# A nanobody against a Clostridium phage tail assembly protein

The starting design is a 124-residue nanobody that lies across a helical stretch and a neighbouring strand of its target, a phage tail assembly protein from Clostridium.

Target sequence: MASFNLNKVVLELEIGEEDYIATVDIKTVAHYKKENKSSFLQDIQKVGEMDEEVIIKLLGSIVRKSEKSNPVGAKFFEQYNPLAVIEMFTPVLVEVLGLNMPEATNETEKK

Starting nanobody: QVQLVESGGGLVQPGGSLRLSCVASGFSESDLSRIIFGWFRQAPGKEREGLSLIYGDGGGATSYSDSVKGRFTISRDNAKNTVYLQMNSLKPEDTAVYYCVASLIVNRRLHNYWGQGTQVTVSS

In silico complex, binder last:
């Protein structure tokens, strides 16, 4: 299970020339379970595998317009190229969740 | 200060190969392990699309879009702070400006740094 930082982290990001924030609170966890029928905490463990669908689902629950806003949802990111979303915004997941960046693994060397 | 410089583009016949390079400079050593590097392209009249990404130091996890999987390979040389895109079996529809991108969090804000782009033209 990934370590969860009890101190609230609020990150700023720009998407489509508009400002958003990323954070984890009870709305994040509730939104994830409702929208994806999956456990937020269990799916965090899959970030290191670069599973595109899971990463986009996680982003959909942690990104919102403001702290008072509801999460944007994974559907929000459907207007963008999936690999672009992951490449540009995965650092947000790593930082807000306090995860370590993935290191080299044998999986990246498979043919 | 922070710079990404692409090179290796050019004119090539269908079925040919090119290797793009992206030299990253201006990042601290501690930031390098936290950066996600990727390649994007934009063809005339089309939206920019992500092609491939690489995590971490040189042997990090990689991912590819379906349009290039099996033909393109992303790699990184840790000693040179350089990211590569090996493009094989090139098609006319691969004609585009190719961009290198680096993404990381600095001072609680997400930053995406882009190179200037390098033109790839696949034509007989």
């Amino acid at each position: 299970m990934a370590s969860f930082n009890l101190n609230k982290v609020v990150l700023e990001l720009e998407i489509g020339e508009e400002d958003y924030i990323a954070t984890v609170d009870i709305k994040t966890v509730a939104h994830y379970k409702k929208e994806n029928k999956s456990s937020f905490l269990q799916d965090i463990q899959k970030v290191g595998e670069m599973d595109e669908e899971v990463i986009i689902k996680l982003l959909g629950s942690i990104v919102r317009k403001s702290e008072k806003s509801n999460p944007v949802g994974a559907k929000f990111f459907e207007q963008y190229n999936p690999l672009a979303v992951i490449e540009m915004f995965t650092p947000v997941l790593v930082e807000v969740l306090g995860l370590n960046m993935p290191e080299a693994t044998n999986e990246t060397e498979k043919k | 200060q922070v710079q990404l410089v692409e090179s290796g583009g050019g004119l090539v016949q269908p079925g040919g190969s090119l290797r793009l390079s992206c030299v990253a400079s201006g990042f601290s050593e501690s930031d390098l392990s936290r950066i996600i590097f990727g390649w994007f392209r934009q063809a005339p009249g089309k939206e920019r699309e992500g092609l491939s990404l690489i995590y971490g130091d040189g042997g990090g996890a990689t991912s590819y879009s379906d349009s290039v999987k099996g033909r393109f390979t992303i790699s990184r040389d840790n000693a040179k702070n350089t990211v590569y895109l090996q493009m094989n079996s090139l098609k006319p529809e691969d004609t585009a400006v190719y961009y290198c991108v680096a993404s990381l969090i600095v001072n609680r804000r997400l930053h995406n740094y882009w190179g200037q782009g390098t033109q790839v033209t696949v034509s007989s």

Residues are numbered sequentially along each chain, not by an antibody scheme. All structures and effects on binding described here are computed predictions, not laboratory measurements.

The binder's CDR3 loop spans both surfaces. Its Arg108 and Leu110 form backbone hydrogen bonds with target Glu12, while Arg109 makes salt bridges to target Glu12 and Asp19. Binder Ile105 and Leu110 cover a nonpolar patch that includes target Leu11, Leu13, Pro91 and Val92, and binder Ser103, Asn112 and Trp114 gather around target Met88. Ile36 in CDR1, Phe40 in the framework and Leu53 in CDR2 extend the contact along the target's helical stretch.

Each mutant is made from, and compared with, the template, meaning the best design so far. Every swap is in the binder.

## Valine 101 to aspartate and serine 103 to phenylalanine

These two CDR3 swaps are predicted to impair binding severely. In the template, Val101 grazes target Glu87, while Ser103 hydrogen-bonds to that residue's backbone and lies against target Met88. The mutant has no reliable placement. Charge repulsion from the aspartate and crowding by the ring are both plausible causes.

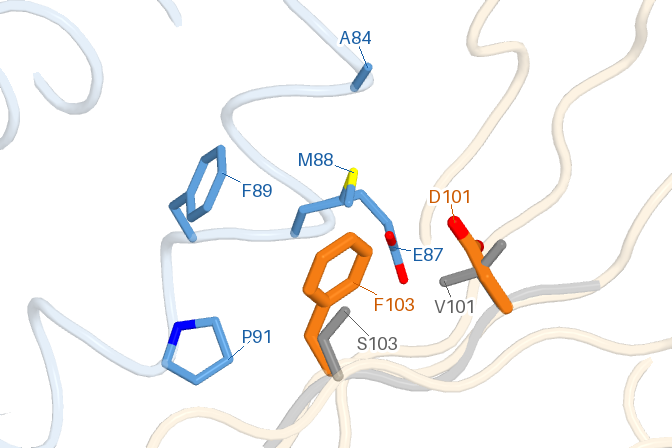
Valine 101 to aspartate and serine 103 to phenylalanine, laid onto the template's pose near target Glu87 and Met88, with old side chains gray, new ones orange and target residues blue. The close-ups each come from a single predicted structure, whose polar contacts are dashed; the description keeps to bonds found in a majority of the models.

## Serine 103 to isoleucine

With Ile103 as its only swap, the mutant is predicted to bind far worse, and its position on the target is uncertain. Isoleucine removes the hydroxyl and adds branched bulk beside target Glu87 and Met88, suggesting that this site needs a small side chain, a polar one, or both.

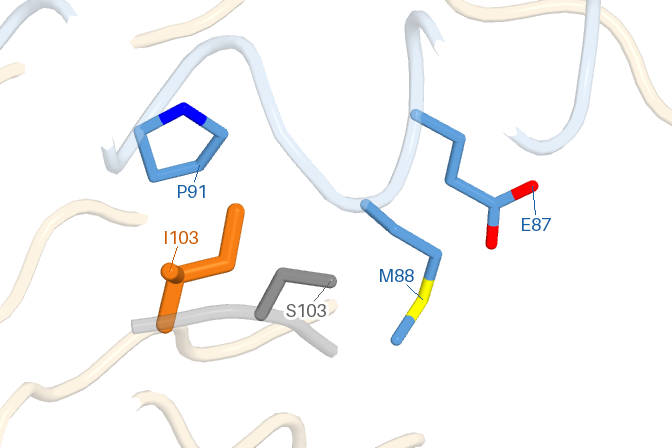
Serine 103 to isoleucine, beside target Glu87, Met88 and Pro91.

## Isoleucine 105 to arginine

The Arg105 mutant is far inferior by the score. In CDR3, Ile105 rests against target Leu11, Pro91, Val92 and Glu95. Arginine might in principle pair with the glutamate, but no dependable complex emerges, probably because a long, charged side chain suits this mostly nonpolar patch poorly.

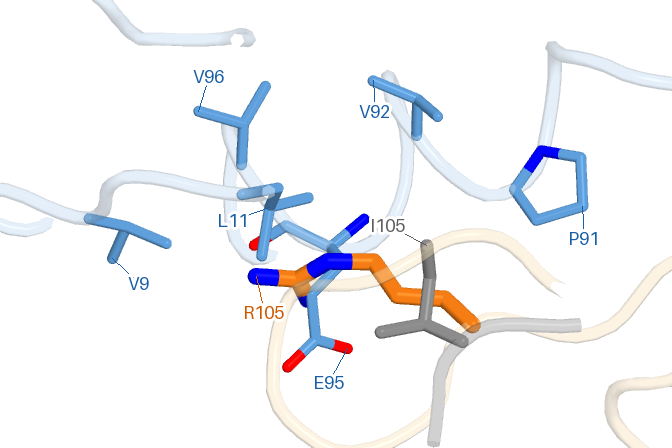
Isoleucine 105 to arginine, laid onto the template's pose near target Leu11, Pro91, Val92 and Glu95.

## Isoleucine 35 to phenylalanine and serine 103 to arginine

Combining Phe35 in CDR1 with Arg103 is predicted to impair binding greatly. Ile35 has no lasting target contact, whereas Ser103 sits directly against target Glu87 and Met88. The mutant cannot be placed with confidence. Arginine may be too large despite its complementary charge, though Phe35 could also contribute.

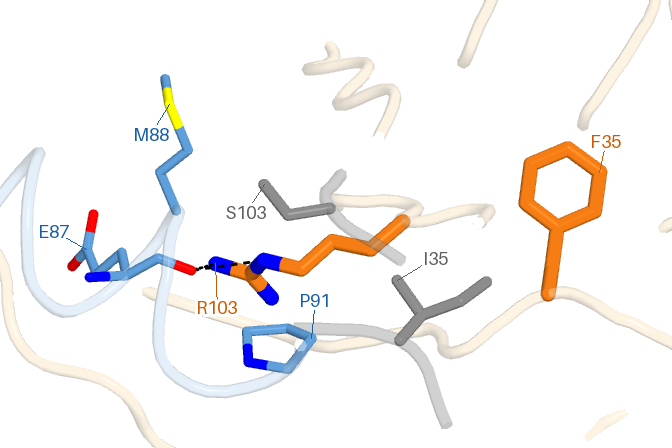
Isoleucine 35 to phenylalanine and serine 103 to arginine, with target Glu87, Met88 and Pro91.

## Isoleucine 36 to valine and tyrosine 55 to phenylalanine

Val36 in CDR1 and Phe55 in CDR2 together are predicted to improve binding. Valine keeps the contacts with target Thr90 and Pro91 and adds Glu87. The ring at 55, now without its hydroxyl, moves from target Met101 to Thr90, and binder Asp57 no longer sits near the like charge of target Glu103. Trimming may let the loops settle more comfortably, although neither swap can be credited alone. This mutant becomes the template.

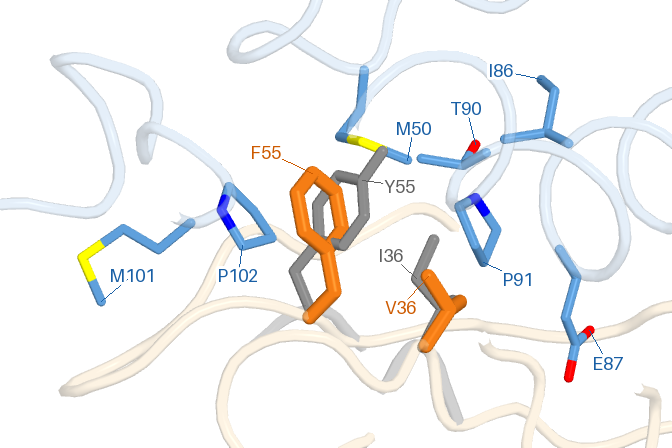
Isoleucine 36 to valine and tyrosine 55 to phenylalanine, among target Glu87, Thr90, Pro91 and Met101.

## Aspartate 57 to glycine and isoleucine 105 to phenylalanine

The mutant carrying Gly57 and Phe105 is predicted to bind much worse. Asp57 in CDR2 has no persistent partner, but Ile105 fits against target Leu11, Pro91 and Val92. With no trustworthy arrangement to inspect, one can only infer that the ring overfills this patch or that glycine loosens CDR2.

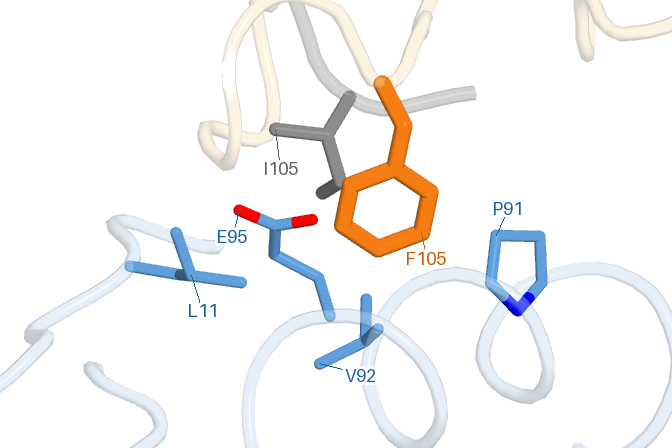
Isoleucine 105 to phenylalanine, facing target Leu11, Pro91, Val92 and Glu95.

## Serine 33 to aspartate and alanine 61 to serine

Asp33 and Ser61 leave predicted binding essentially unchanged. Position 33 in CDR1 makes no lasting contact in either form. In CDR2, Ser61 keeps alanine's contact with target Met50 and adds a hydrogen bond to the backbone of target Gly48, which perhaps only replaces one to water. Neither swap is kept.

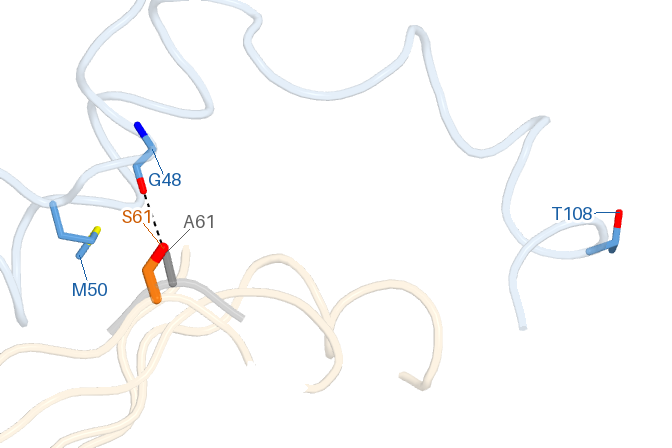
Alanine 61 to serine, near target Gly48 and Met50.

## Arginine 108 to serine and leucine 110 to isoleucine

By the score, the mutant with Ser108 and Ile110 is far inferior. Both original CDR3 residues pair with the backbone of target Glu12, and Leu110 also nestles among target Leu13, Phe89, Pro91 and Val92. No convincing complex remains. Isoleucine branches nearer the backbone and may spoil that fit, but its effect is not separated from serine's.

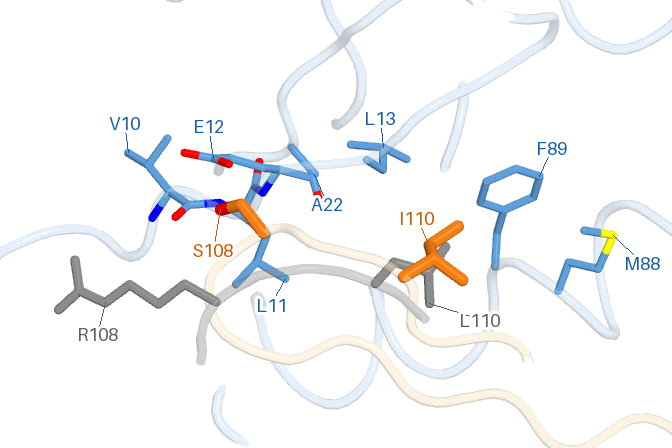
Arginine 108 to serine and leucine 110 to isoleucine, laid onto the template's pose by target Glu12, Leu13 and Phe89.

## Glycine 38 to histidine and serine 103 to leucine

Introducing His38 and Leu103 is predicted to impair binding sharply. In this template, the backbone of Gly38 in CDR1 hydrogen-bonds to target Glu87, and Ser103 touches target Met88 and Pro91. Both swaps add bulk where the chains approach closely, which may explain why the mutant finds no clear seat.

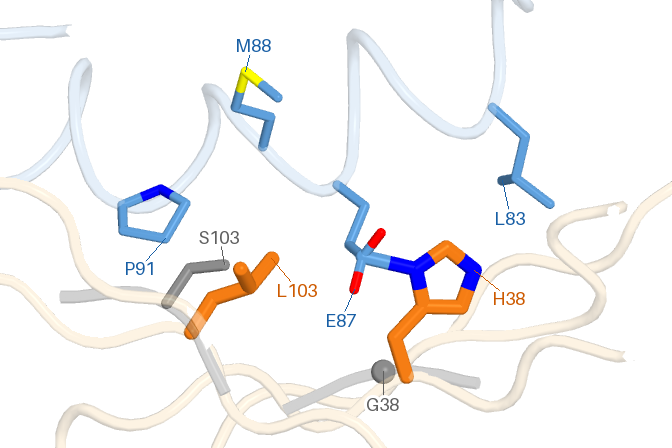
Glycine 38 to histidine and serine 103 to leucine, with target Glu87, Met88 and Pro91.

## Glycine 38 to aspartate and glycine 60 to tyrosine

With Asp38 and Tyr60, the nanobody is predicted to bind far worse, and its placement is unreliable. Gly60 in CDR2 has no regular contact to lose. Aspartate, however, puts a negative charge where Gly38 bonds to target Glu87, making repulsion a reasonable but unproven explanation.

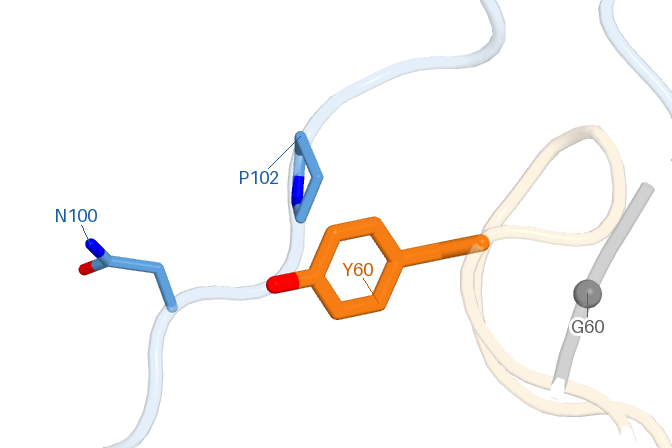
Glycine 60 to tyrosine, near target Asn100 and Pro102.

## Glycine 60 to leucine

The Leu60 mutant is about level with the template by the score. Unlike glycine, leucine brushes target Gly48 and Pro102, while the bond from binder Gly38 to target Glu87 disappears. The position seems to have room for a side chain without rewarding this one, and the template stands.

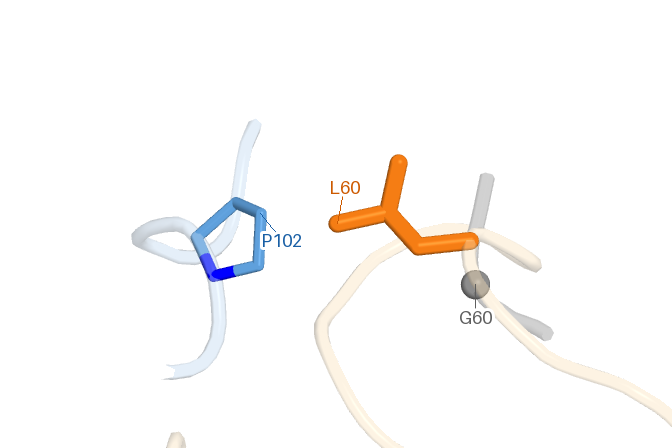
Glycine 60 to leucine, beside target Pro102.

## Valine 36 to asparagine

Asn36 is predicted to impair binding. Of valine's contacts with target Glu87, Thr90 and Pro91, only the last survives. Binder Gly38 also loses its bond to target Glu87, and binder Phe40 and Leu53 part from target Met88 and Met50, respectively. A polar amide here appears to unsettle the surrounding packing.

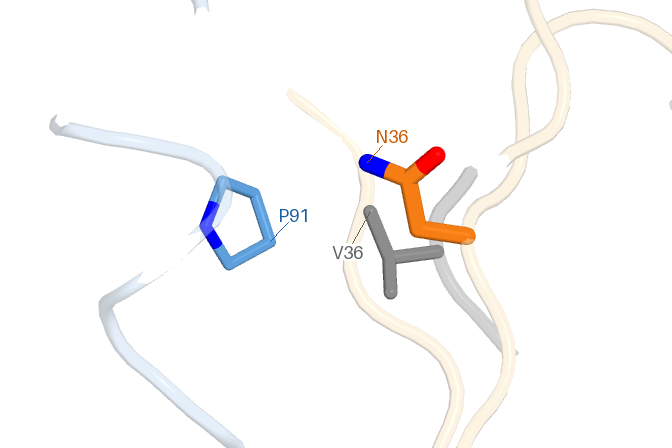
Valine 36 to asparagine near target Pro91, with the template laid onto the mutant's pose.

## Serine 103 to phenylalanine and arginine 109 to histidine

Pairing Phe103 with His109 gives a mutant predicted to bind much worse, with no well-defined complex. The ring probably crowds target Met88 and Pro91. Histidine, shorter and mostly neutral, is also unlikely to preserve arginine's salt bridges to target Glu12 and Asp19. Either swap could be responsible.

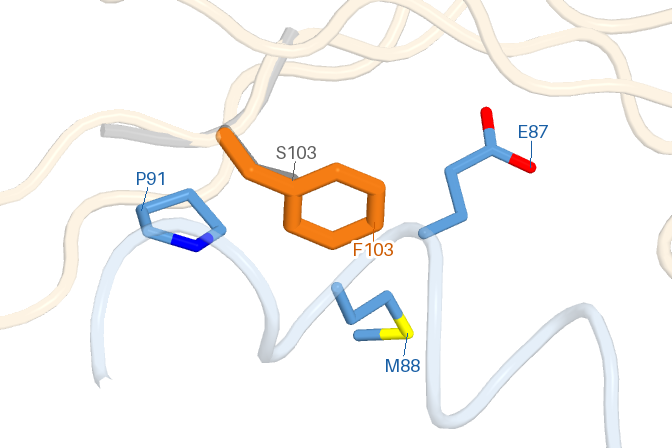
Serine 103 to phenylalanine, laid onto the template's pose beside target Glu87, Met88 and Pro91.

## Glycine 59 to arginine and isoleucine 105 to valine

The mutant with Arg59 and Val105 is far superior by the score. Where Gly59 in CDR2 has no stable contact, arginine forms a backbone-to-backbone hydrogen bond with target Ala104. Val105 retains all of isoleucine's partners, and binder Ser63 gains a hydrogen bond to target Glu52. Replacing glycine may steady CDR2, and valine may fit more neatly, but their shares are unknown. Both swaps enter the template.

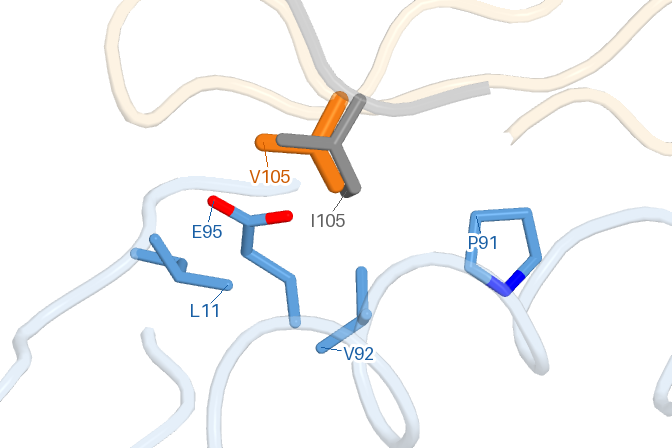
Isoleucine 105 to valine, against target Leu11, Pro91, Val92 and Glu95.

## Phenylalanine 55 to tyrosine and valine 105 to alanine

Together, Tyr55 and Ala105 are predicted to impair binding heavily. Phe55 now lies among target Met50, Thr90, Met101 and Pro102, where a hydroxyl may be hard to accommodate. Alanine probably leaves a gap against target Leu11 and Val92. The mutant's placement is too uncertain to distinguish these explanations.

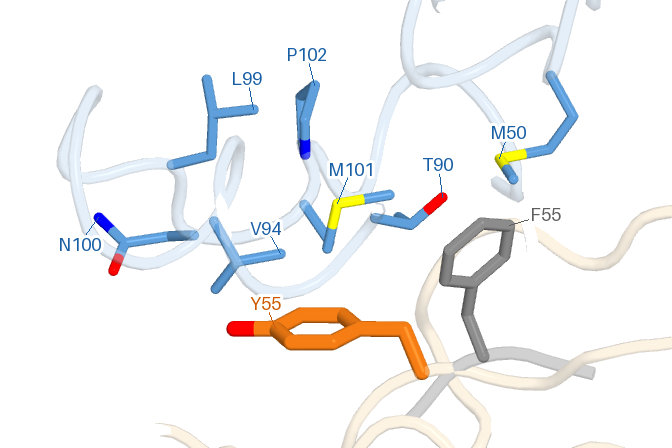
Phenylalanine 55 to tyrosine, among target Met50, Thr90, Met101 and Pro102.

## Glycine 58 to proline

With Pro58 in CDR2, the nanobody is predicted to bind better. Glycine has no consistent partner, whereas the proline ring rests against target Glu103. Proline also restricts the backbone and may hold the loop in a suitable shape. This mutant becomes the template.

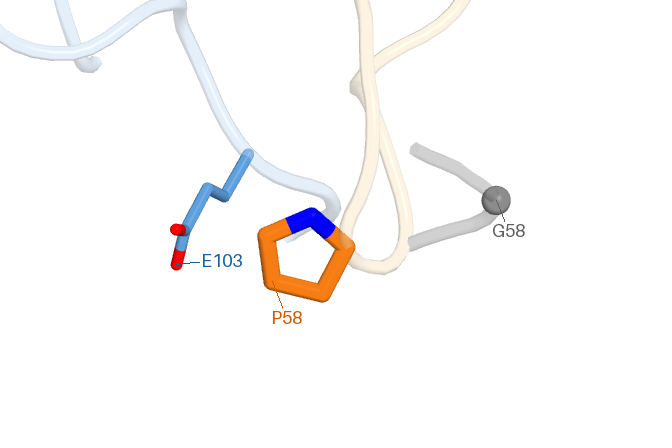
Glycine 58 to proline near target Glu103, with the previous template laid onto the mutant's pose.

## Glycine 60 to lysine and leucine 110 to isoleucine

Lys60 and Ile110 make the mutant greatly inferior by the score. Gly60 only skims target Pro102, Glu103 and Ala104, while Leu110 sits among target Leu13, Phe89, Pro91 and Val92. As with the earlier Ile110 mutant, no credible complex appears. That casts suspicion on isoleucine without clearing lysine.

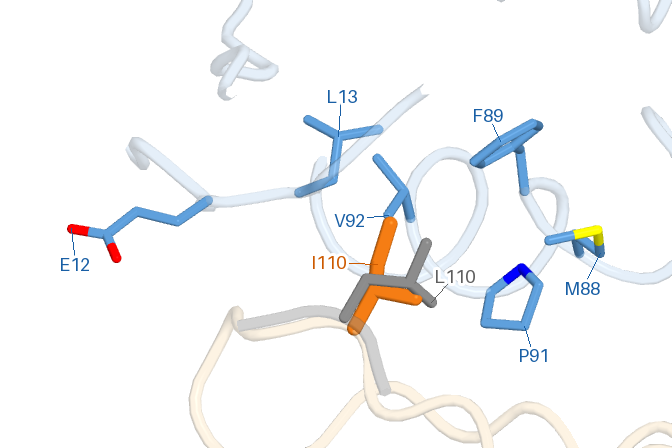
Leucine 110 to isoleucine, laid onto the template's pose among target Leu13, Phe89, Pro91 and Val92.

## Asparagine 112 to arginine

Arg112 in CDR3 is predicted to impair binding severely. It keeps contact with target Met88 and gains a salt bridge to target Glu87, but loses asparagine's hydrogen bond to the Met88 backbone. Binder Leu110 trades target Pro91 for Met88, and binder Ser63 loses its bond to target Glu52. The new charge pair apparently cannot repay these disturbances, and the swap is dropped.

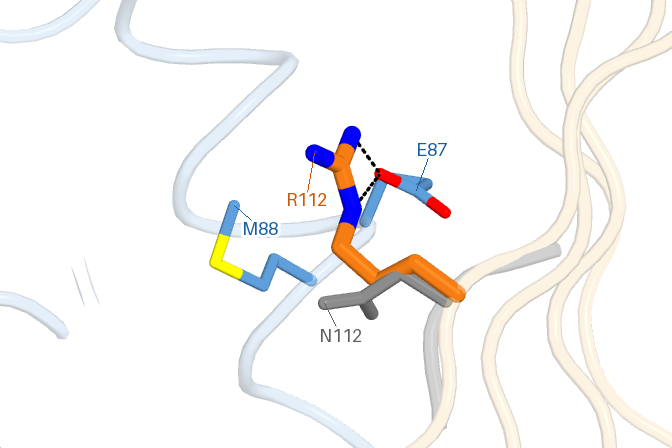
Asparagine 112 to arginine, beside target Glu87 and Met88.

## The resulting design and what the target favors

The best design overall is the Pro58 template, which also carries Val36, Phe55, Arg59 and Val105. It is predicted to bind far better than the starting nanobody, with a confidently modelled interface.

Final sequence: QVQLVESGGGLVQPGGSLRLSCVASGFSESDLSRIVFGWFRQAPGKEREGLSLIFGDPRGATSYSDSVKGRFTISRDNAKNTVYLQMNSLKPEDTAVYYCVASLVVNRRLHNYWGQGTQVTVSS

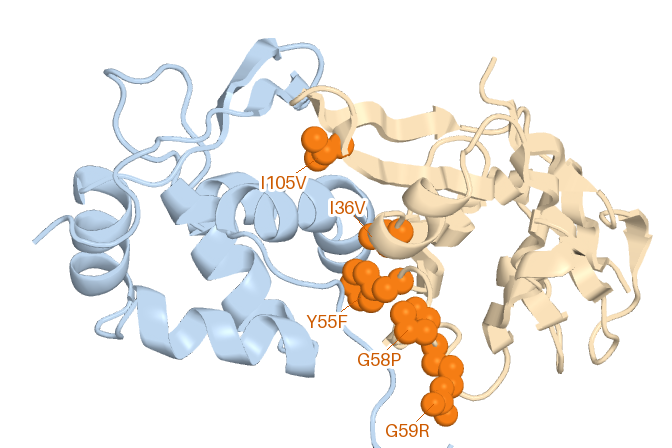
The whole final complex, with the target pale blue, the binder pale orange and side chains that differ from the start as orange spheres.

The predictions favor a CDR3 that pairs with the target's strand and fits closely against its helical stretch. Binder Arg108 and Leu110 supply backbone bonds to target Glu12, and Arg109 complements target Glu12 and Asp19. The nonpolar patch suits a medium aliphatic residue at binder position 105 and apparently leucine at 110. Around target Glu87 and Met88, the preference is for the binder's compact hydrogen-bonding Ser103 and Asn112.

Elsewhere on the binder, the predictions favor a small hydrophobic residue at 36 together with phenylalanine at 55, supported by Phe40, Leu53 and Trp114. They also favor a less glycine-rich CDR2, with Pro58 and Arg59 lying along the target's Pro102 to Ala104 loop.

Single swaps argue against isoleucine at 103, asparagine at 36, and arginine at 105 or 112, even with target acids nearby. Paired swaps suggest, less firmly, avoiding other bulky residues at 103, phenylalanine or alanine at 105, isoleucine at 110, and histidine or aspartate in place of Gly38.